The target is a DUF7344 domain-containing protein from Natrialbaceae.

Target sequence: MVVWSTVEALVAIVAAVDETVVHALHSAGALAHTARRRALSILLEREPVGRERLAALLAADEAVPHDDAERIELTLHHEHLPRLEAELFVEYDHRSGDVVLWKEPDAVRESLESV

Starting antibody Fv, numbered sequentially along each chain: VH: QVQLPESGPRLVKPSETLSLTCSVSGESISSSSYYWTWIRQHPGKGLEWIGNINHRGTTNYSPSLKTRLTISIDTSKNQFYLRLNSATAADTAVYYCARALSRKDESGSTYQRMNVWGQGTTVTVSS VL: DIVMTQSPLSLPVTPGEPASISCRSSQSPVDPDDPQYADWYLQKPGQSPQLLIYLNSFRGSGVPDRFSGSGSGTYFTLKISRVEAEDVGVYYCMQSGEDTLTFGQGTKVEIK

The predicted pose of the binder on its target:
Amino acid sequence: MVVWSTVEALVAIVAAVDETVVHALHSAGALAHTARRRALSILLEREPVGRERLAALLAADEAVPHDDAERIELTLHHEHLPRLEAELFVEYDHRSGDVVLWKEPDAVRESLESV
Amino acid sequence: QVQLPESGPRLVKPSETLSLTCSVSGESISSSSYYWTWIRQHPGKGLEWIGNINHRGTTNYSPSLKTRLTISIDTSKNQFYLRLNSATAADTAVYYCARALSRKDESGSTYQRMNVWGQGTTVTVSS
Amino acid sequence: DIVMTQSPLSLPVTPGEPASISCRSSQSPVDPDDPQYADWYLQKPGQSPQLLIYLNSFRGSGVPDRFSGSGSGTYFTLKISRVEAEDVGVYYCMQSGEDTLTFGQGTKVEIK
Repeated sequence: MVVWSTVEALVAIVAAVDETVVHALHSAGALAHTARRRALSILLEREPVGRERLAALLAADEAVPHDDAERIELTLHHEHLPRLEAELFVEYDHRSGDVVLWKEPDAVRESLESV
Repeated sequence: QVQLPESGPRLVKPSETLSLTCSVSGESISSSSYYWTWIRQHPGKGLEWIGNINHRGTTNYSPSLKTRLTISIDTSKNQFYLRLNSATAADTAVYYCARALSRKDESGSTYQRMNVWGQGTTVTVSS
Repeated sequence: DIVMTQSPLSLPVTPGEPASISCRSSQSPVDPDDPQYADWYLQKPGQSPQLLIYLNSFRGSGVPDRFSGSGSGTYFTLKISRVEAEDVGVYYCMQSGEDTLTFGQGTKVEIK
């Protein structure tokens, strides 16, 4: 009786920790790239921001590896914005090209500070 | 989870002041990201925005209510308040508080959206 | 003050069919490239209002993808691609870009 109850409690704790760890790793992966972090910093100050405009701002950002705005825009469209959207940082309207924060700004700010 | 219960007297006599409290739980009212908002709905009618307040005490008031209206905030109690002076039967309504997320666009214009709402409290103004 | 005018004010619907609600702002943008934003709220029977659409086209948290918004200038549209019975209630548009805010009159959506 006591052994069975202890096992159930341990399984519940391990399951909860596993889900939390997996979520934290996916969120950390989304924030691992400098361009994604800088894009979120821009969105914290203003939204919506169009994909082309966001690429231009990133191309001018000294923290982002040098590249032209057109190549950054393609990488935003095919990789970075989908990665941020999958982890619920942004919502990206492919038709208009507009990007907004999905998460509350305070939660995004906290995530960036912990990286 | 953020919750916004409204409280205050359900019955108010004509000419007296209608006073309500919104108690914010699950979040700090001191965040610079939000405006704290009052909305009402008269019986069988649509929504009417009353006004709002931010963490610094900056207010915006509906022009139709402005002369009778005071909205205030107490960050130490995590509450904000509605006072509507000289109440009449026309002030009978369900009163909601709401949290409005305040964002800026590239032009610097501020936009708000009410993404959390209280359950509402009915106030009747009657003799 | 901005006036937000909704049409229709009453909209009987059949489940499974599309529905559309219009909202017009009394204020025109000076430059047609300047954004003018509308938000949409739904109040289901006996409930508090909830945010559906913001900045013309973005869905609020938990809002199904059958809801979409569009529009520019002074005209905005909320569409429901396939109405479900749970979609009944009163829909309100609101202009979000001013210091003082104004709701439209509401559109009551109900099953035929």

All structures and binding effects described here are computed predictions, and none has been measured.

What happens when heavy Arg103, in CDR-H3, is changed to Trp? The predicted effect is strongly negative. Arginine hydrogen-bonds to the backbone of the target's Leu43 and Leu44, lies against Glu47 and Pro105, and forms a salt bridge with Glu47. The tryptophan variant cannot be placed reliably, perhaps because a rigid, neutral ring cannot supply those polar links. The starting sequence remains the working design.

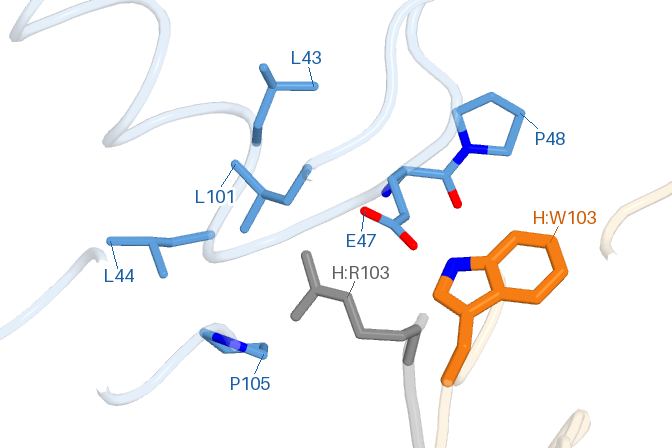
Heavy Arg103 to Trp, overlaid on the earlier pose near target Leu43, Leu44, Glu47 and Pro105, with the old side chain gray, the new orange and the target blue. In every panel, a dashed line is a polar contact in that particular model; the discussion ignores those that don't recur across predictions.

How does heavy Asn115 to Asp, also in CDR-H3, fare? It underperforms in silico and is dropped. Asparagine hydrogen-bonds to the target's Glu104. Aspartate is similar in shape but sets a negative charge beside that glutamate, probably turning attraction into repulsion.

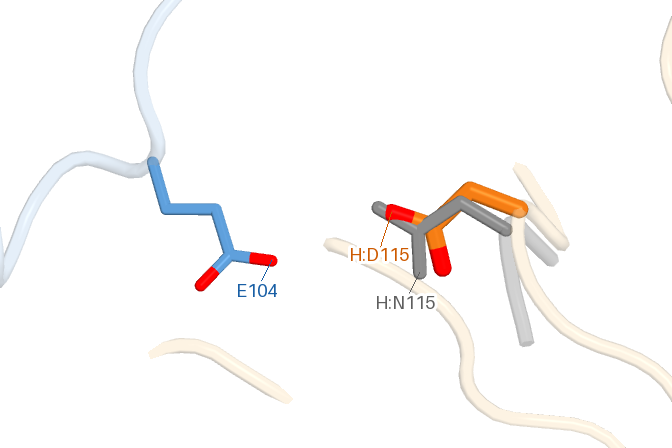
Heavy Asn115 to Asp beside target Glu104.

What about heavy Arg103 to Asn? This is predicted to be very damaging and is discarded. Arginine's network around the target's Leu43, Leu44 and Glu47 again gives way to an uncertain binding position. With both a large ring and a small amide faring badly, the site seems to need arginine's reach and charge.

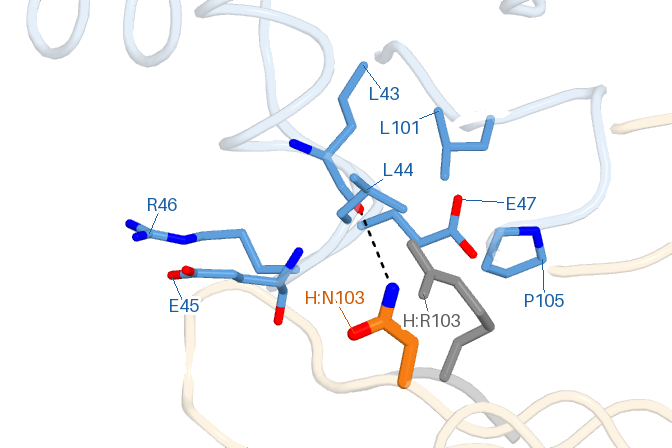
Heavy Arg103 to Asn near target Leu43, Leu44, Glu47 and Pro105.

What does light Tyr54 to Phe, in the framework, do? It is expected to help and enters the working design. Both rings rest on the target's Val100, in a strand. The contacts do not explain the gain, though a ring without a hydroxyl may suit this nonpolar neighbor better.

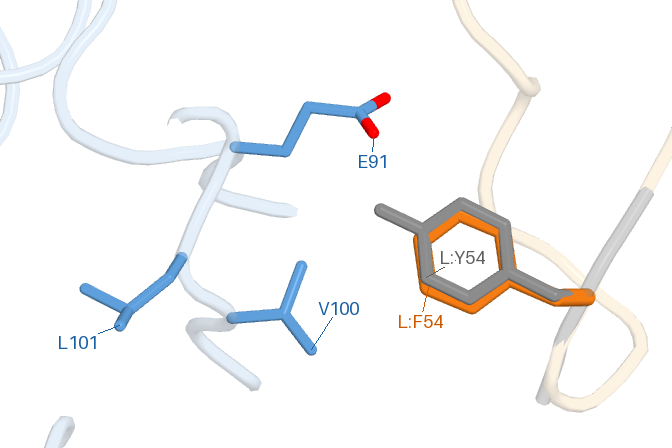
Light Tyr54 to Phe near target Glu91, Val100 and Leu101.

What follows from heavy Arg99 to Lys with heavy Tyr111 to Ala, both in CDR-H3? The predicted effect is negative, so neither is kept. Arginine's salt bridge with the target's Glu104 dwindles to a glancing contact with lysine. Tyrosine rests against the target's Glu47 and hydrogen-bonds to its side chain and backbone, while alanine makes no lasting contact. Heavy Ser31 also loses its hydrogen bond to target Asp106. Either replacement could be responsible.

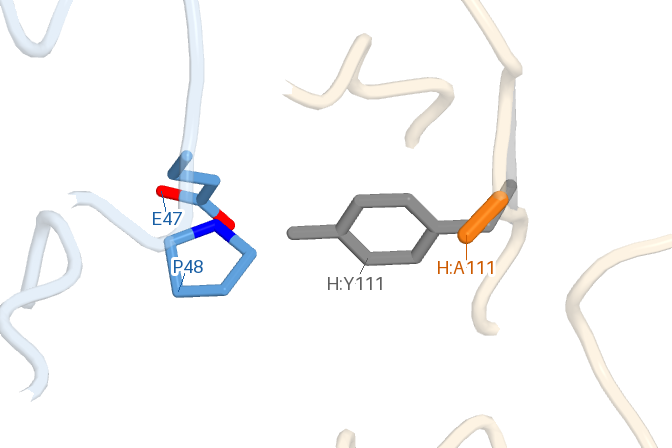
Heavy Tyr111 to Ala near target Glu47 and Pro48.

And heavy Arg99 to His with heavy Glu106 to Asp, in the same loop? The pair underperforms badly in silico and is set aside. Histidine, shorter and mostly neutral, loses the salt bridge to the target's Glu104. Aspartate keeps glutamate's bridge to target Arg53 and adds one to Arg46. However, hydrogen bonds vanish from heavy Ser31 to target Asp106, heavy Tyr111 to the target Glu47 backbone, and heavy Asn115 to target Glu104. These losses seem to outweigh the new bridge, though neither replacement is tested alone.

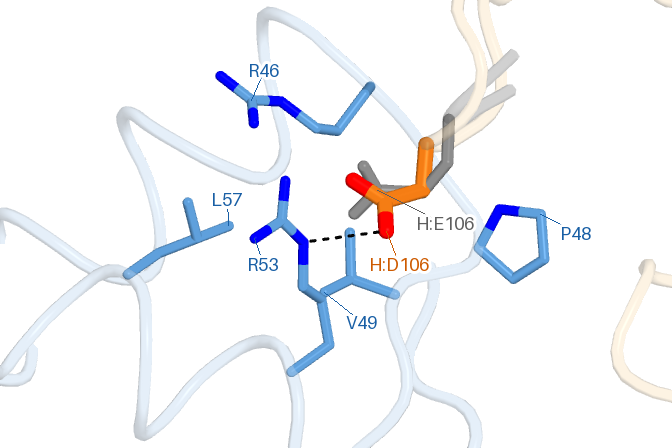
Heavy Glu106 to Asp near target Arg46, Val49 and Arg53.

How does the design respond to heavy Lys104 to Arg, in CDR-H3, with light Phe54 to Tyr? The combination is expected to hurt and is not adopted. Heavy 104 keeps its backbone-to-backbone hydrogen bond with the target's Glu47, and light 54 still touches Val100. Packing is lost between heavy Tyr111 and target Glu47, and between light Pro35 and Leu55 and target Pro48. Undoing the earlier phenylalanine gain may explain the decline, leaving arginine's own effect unknown.

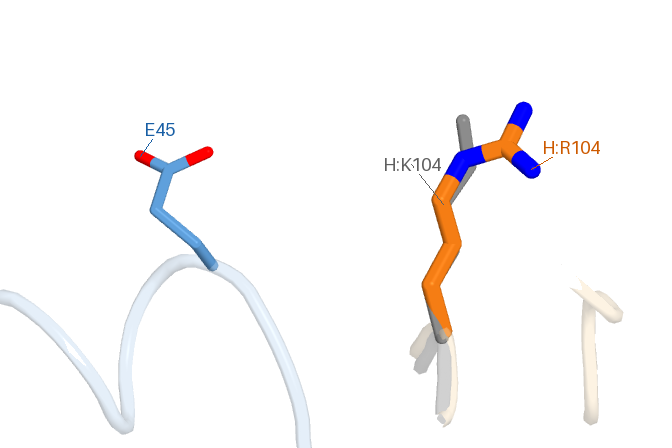
Heavy Lys104 to Arg near target Glu45.

What comes of light Pro29 to Ser, in CDR-L1, with light Phe58 to Trp, in CDR-L2? Together they are predicted to be advantageous, and both join the working design. Neither residue at light 29 holds onto the target. Tryptophan keeps phenylalanine's contacts with the target's strand residues Glu91, Asp93, Asp98 and Val100 and adds Val99, while light Phe54 slips off Val100. A broader ring plausibly covers this surface better, but the credit belongs to the pair.

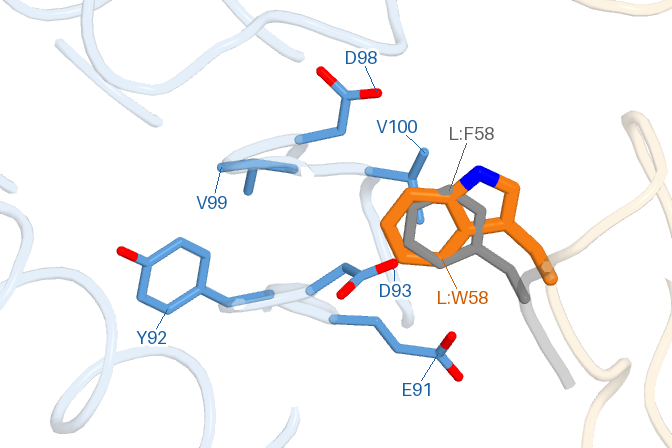
Light Phe58 to Trp near target Glu91, Asp93, Asp98, Val99 and Val100.

What about heavy Ser33 to Gln, in CDR-H1, with heavy Glu106 to Leu? This is expected to hurt greatly, and both are dropped. Glutamine retains serine's hydrogen bond to the target's Asp106, adds one to its backbone, and presses on Pro105 and Asp106. Leucine preserves packing against target Arg46 and Val49 but cannot form glutamate's salt bridge with Arg53, a likely cost.

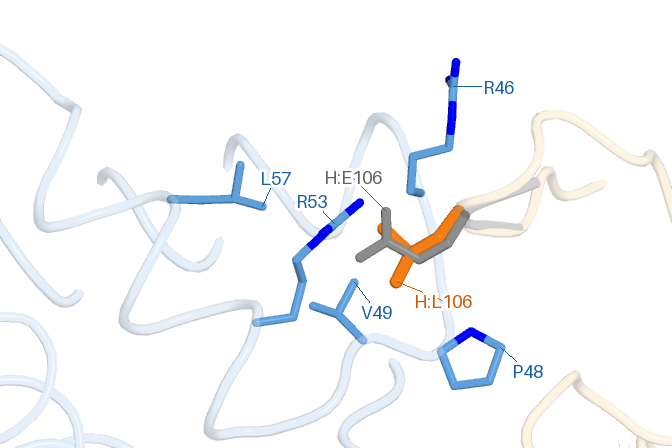
Heavy Glu106 to Leu near target Arg46, Val49 and Arg53.

Does heavy Arg56 to Ser, in CDR-H2, make a difference? It is predicted to be tolerated, with no clear gain, so the working design stays unchanged. Neither side chain engages the target steadily, and light Pro35 loses its contact with target Pro48 at no apparent cost.

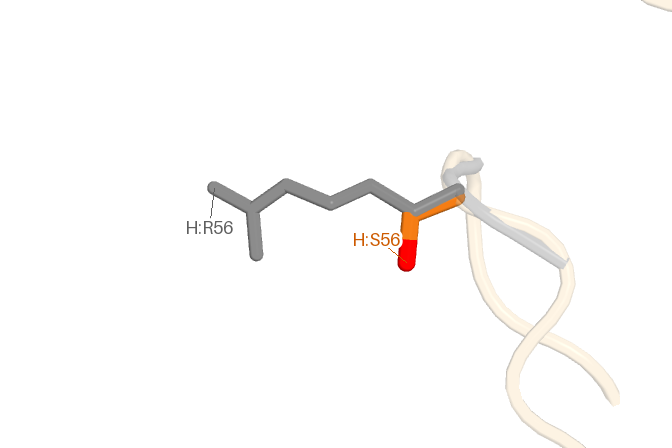
Heavy Arg56 to Ser, with no target residue close enough to draw.

How does heavy Ser33 to Gln fare alongside light Gly60 to Ala, in CDR-L2? The variant underperforms in silico and is not kept. Glutamine hydrogen-bonds to the target's Asp106, as serine does, and also touches Pro105. Light 60 has no stable contact either way, while light Ser61 gains one with target Trp102. These added contacts leave the decline unexplained.

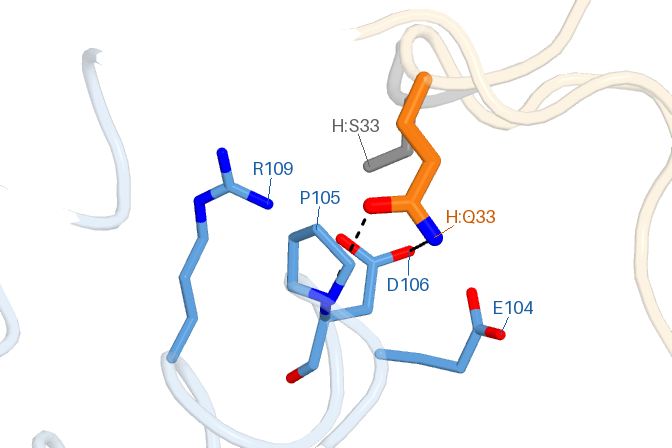
Heavy Ser33 to Gln near target Pro105, Asp106 and Arg109.

What is the effect of light Asp34 to Val, in CDR-L1? The predicted effect is positive, and valine is carried into the working design. Neither residue makes lasting target contact, and light Pro35 and Leu55 lose their packing on target Pro48, so contacts do not account for the gain. Removing a negative charge may help against an acidic target, or the loop may settle differently.

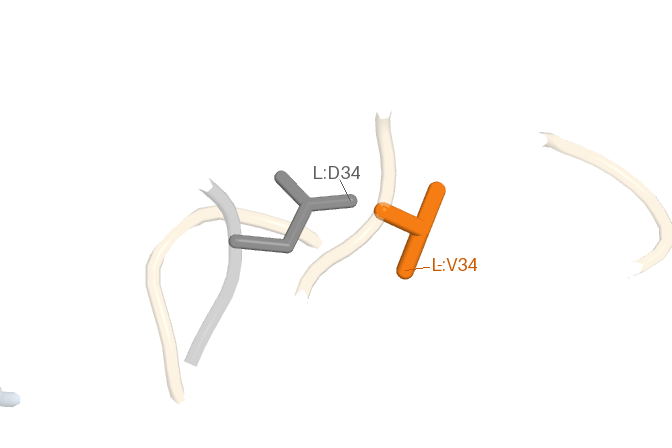
Light Asp34 to Val, with the old binder overlaid on the new pose and no target residue close enough to draw.

With light Val34 in place, what do heavy Ser33 to Gln and heavy Glu106 to Leu do? They are again predicted to be very damaging and are discarded. Serine now hydrogen-bonds to the target's Asp106 and Arg109, and glutamine keeps both links while packing against Pro105 and Asp106. Leucine touches target Arg46 and Val49, but nonpolar contact appears a poor substitute for glutamate's salt bridge with Arg53.

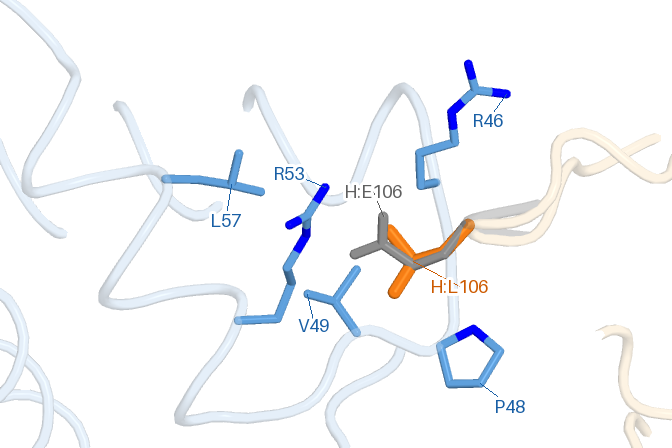
Heavy Glu106 to Leu beside target Arg46, Val49 and Arg53.

And heavy Ser33 to Gln with light Gly60 to Ala on this background? The predicted effect is negative, so neither is retained. Serine's hydrogen bonds to the target's Asp106 and Arg109 give way to packing on Pro105 and Asp106 and a bond to the Asp106 backbone. Light 60 still has no steady partner.

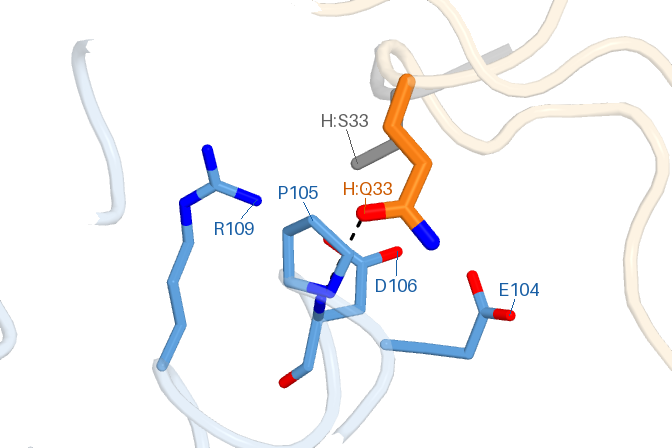
Heavy Ser33 to Gln near target Glu104, Pro105, Asp106 and Arg109.

What does heavy Ser33 to Gln do alone? It is expected to hurt, and serine stays. Glutamine packs on the target's Pro105 and Asp106 and bonds to the Asp106 side chain and backbone, but loses serine's link to Arg109. Since it kept that link in another unfavorable variant, its length and flexibility may be the broader problem at this helix. The decline is smaller than with heavy Glu106 to Leu included, suggesting that leucine carries its own cost.

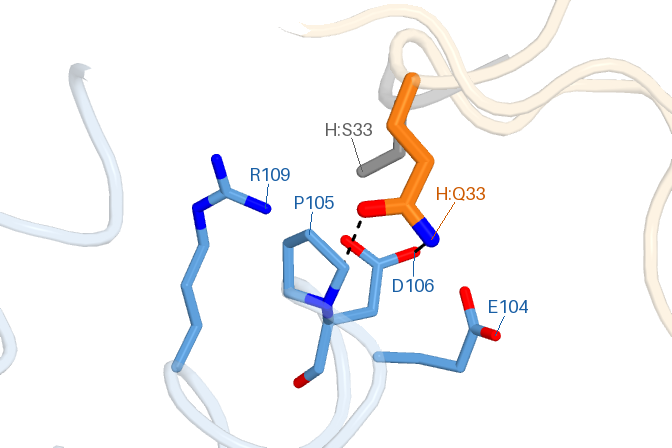
Heavy Ser33 to Gln alone, beside target Pro105, Asp106 and Arg109.

How does heavy Arg113 to Tyr, in CDR-H3, turn out? It underperforms severely in silico and is dropped. Arginine forms a salt bridge with the target's Glu47, which tyrosine only grazes. That glutamate seems to favor a second positive partner alongside heavy Arg103.

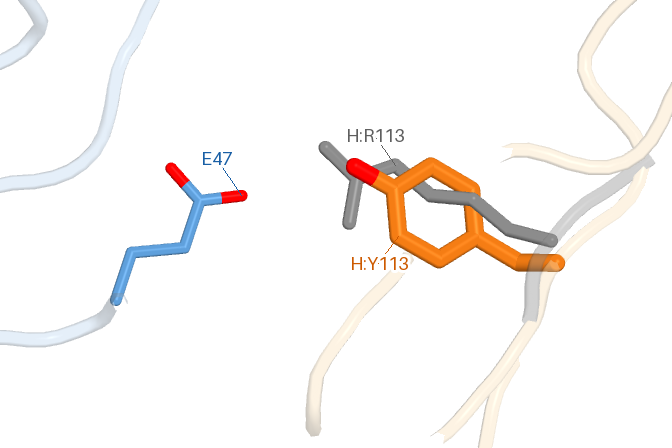
Heavy Arg113 to Tyr beside target Glu47.

What does light Gly60 to Ala do alone? Its predicted effect is about neutral, and it is not adopted. Neither residue contacts the target consistently. This points to heavy Gln33 as the liability in the rounds that combined them.

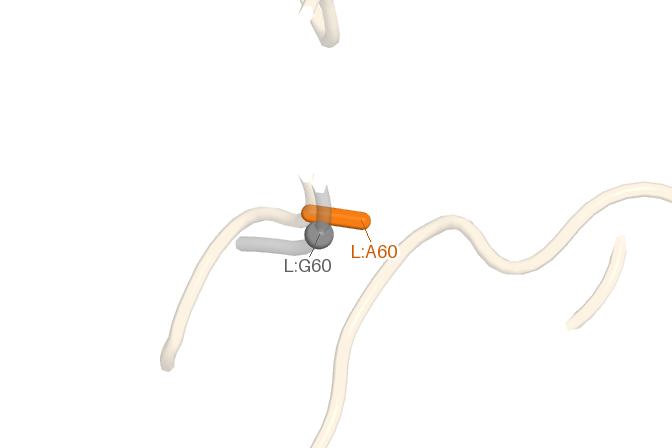
Light Gly60 to Ala, with no target residue close enough to draw.

The best design overall carries light Pro29 to Ser, Asp34 to Val, Tyr54 to Phe and Phe58 to Trp, with the heavy chain unchanged. It far outperforms the start in silico, and its interface is modelled with confidence.

Final sequence: VH: QVQLPESGPRLVKPSETLSLTCSVSGESISSSSYYWTWIRQHPGKGLEWIGNINHRGTTNYSPSLKTRLTISIDTSKNQFYLRLNSATAADTAVYYCARALSRKDESGSTYQRMNVWGQGTTVTVSS VL: DIVMTQSPLSLPVTPGEPASISCRSSQSSVDPDVPQYADWYLQKPGQSPQLLIFLNSWRGSGVPDRFSGSGSGTYFTLKISRVEAEDVGVYYCMQSGEDTLTFGQGTKVEIK

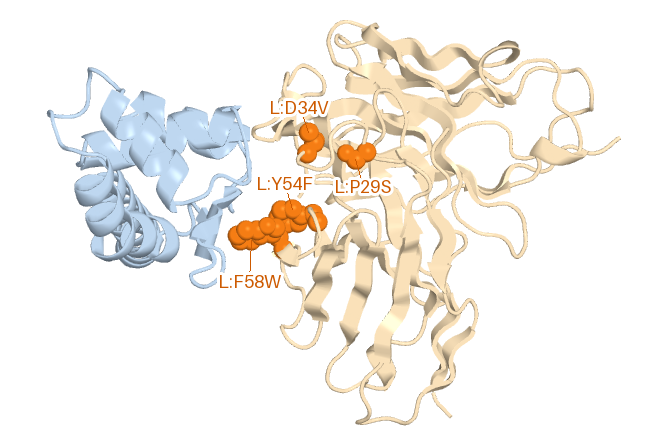
The final complex, with the target pale blue, the binder pale orange and the changed side chains as orange spheres.

What does this target want from a binder? The predictions favor a CDR-H3 that matches its charges: heavy Arg103 and Arg113 at target Glu47, heavy Arg99 and neutral Asn115 at target Glu104, and heavy Glu106 at target Arg53. Heavy Arg103 also ties down the backbone of target Leu43 and Leu44. In CDR-H1, they favor small, polar heavy Ser33 facing target Asp106 and Arg109. On the target's strands, they favor aromatic rings: light Phe54 on Val100, and light Trp58, tested only with light Ser29, across Glu91, Asp93, Asp98 and Val100. Valine is preferred to aspartate at light 34, despite making no steady contact.

The predictions disfavor neutral replacements for the salt-bridging residues, an acid beside target Glu104, and glutamine at heavy 33, even when the replacement adds contacts.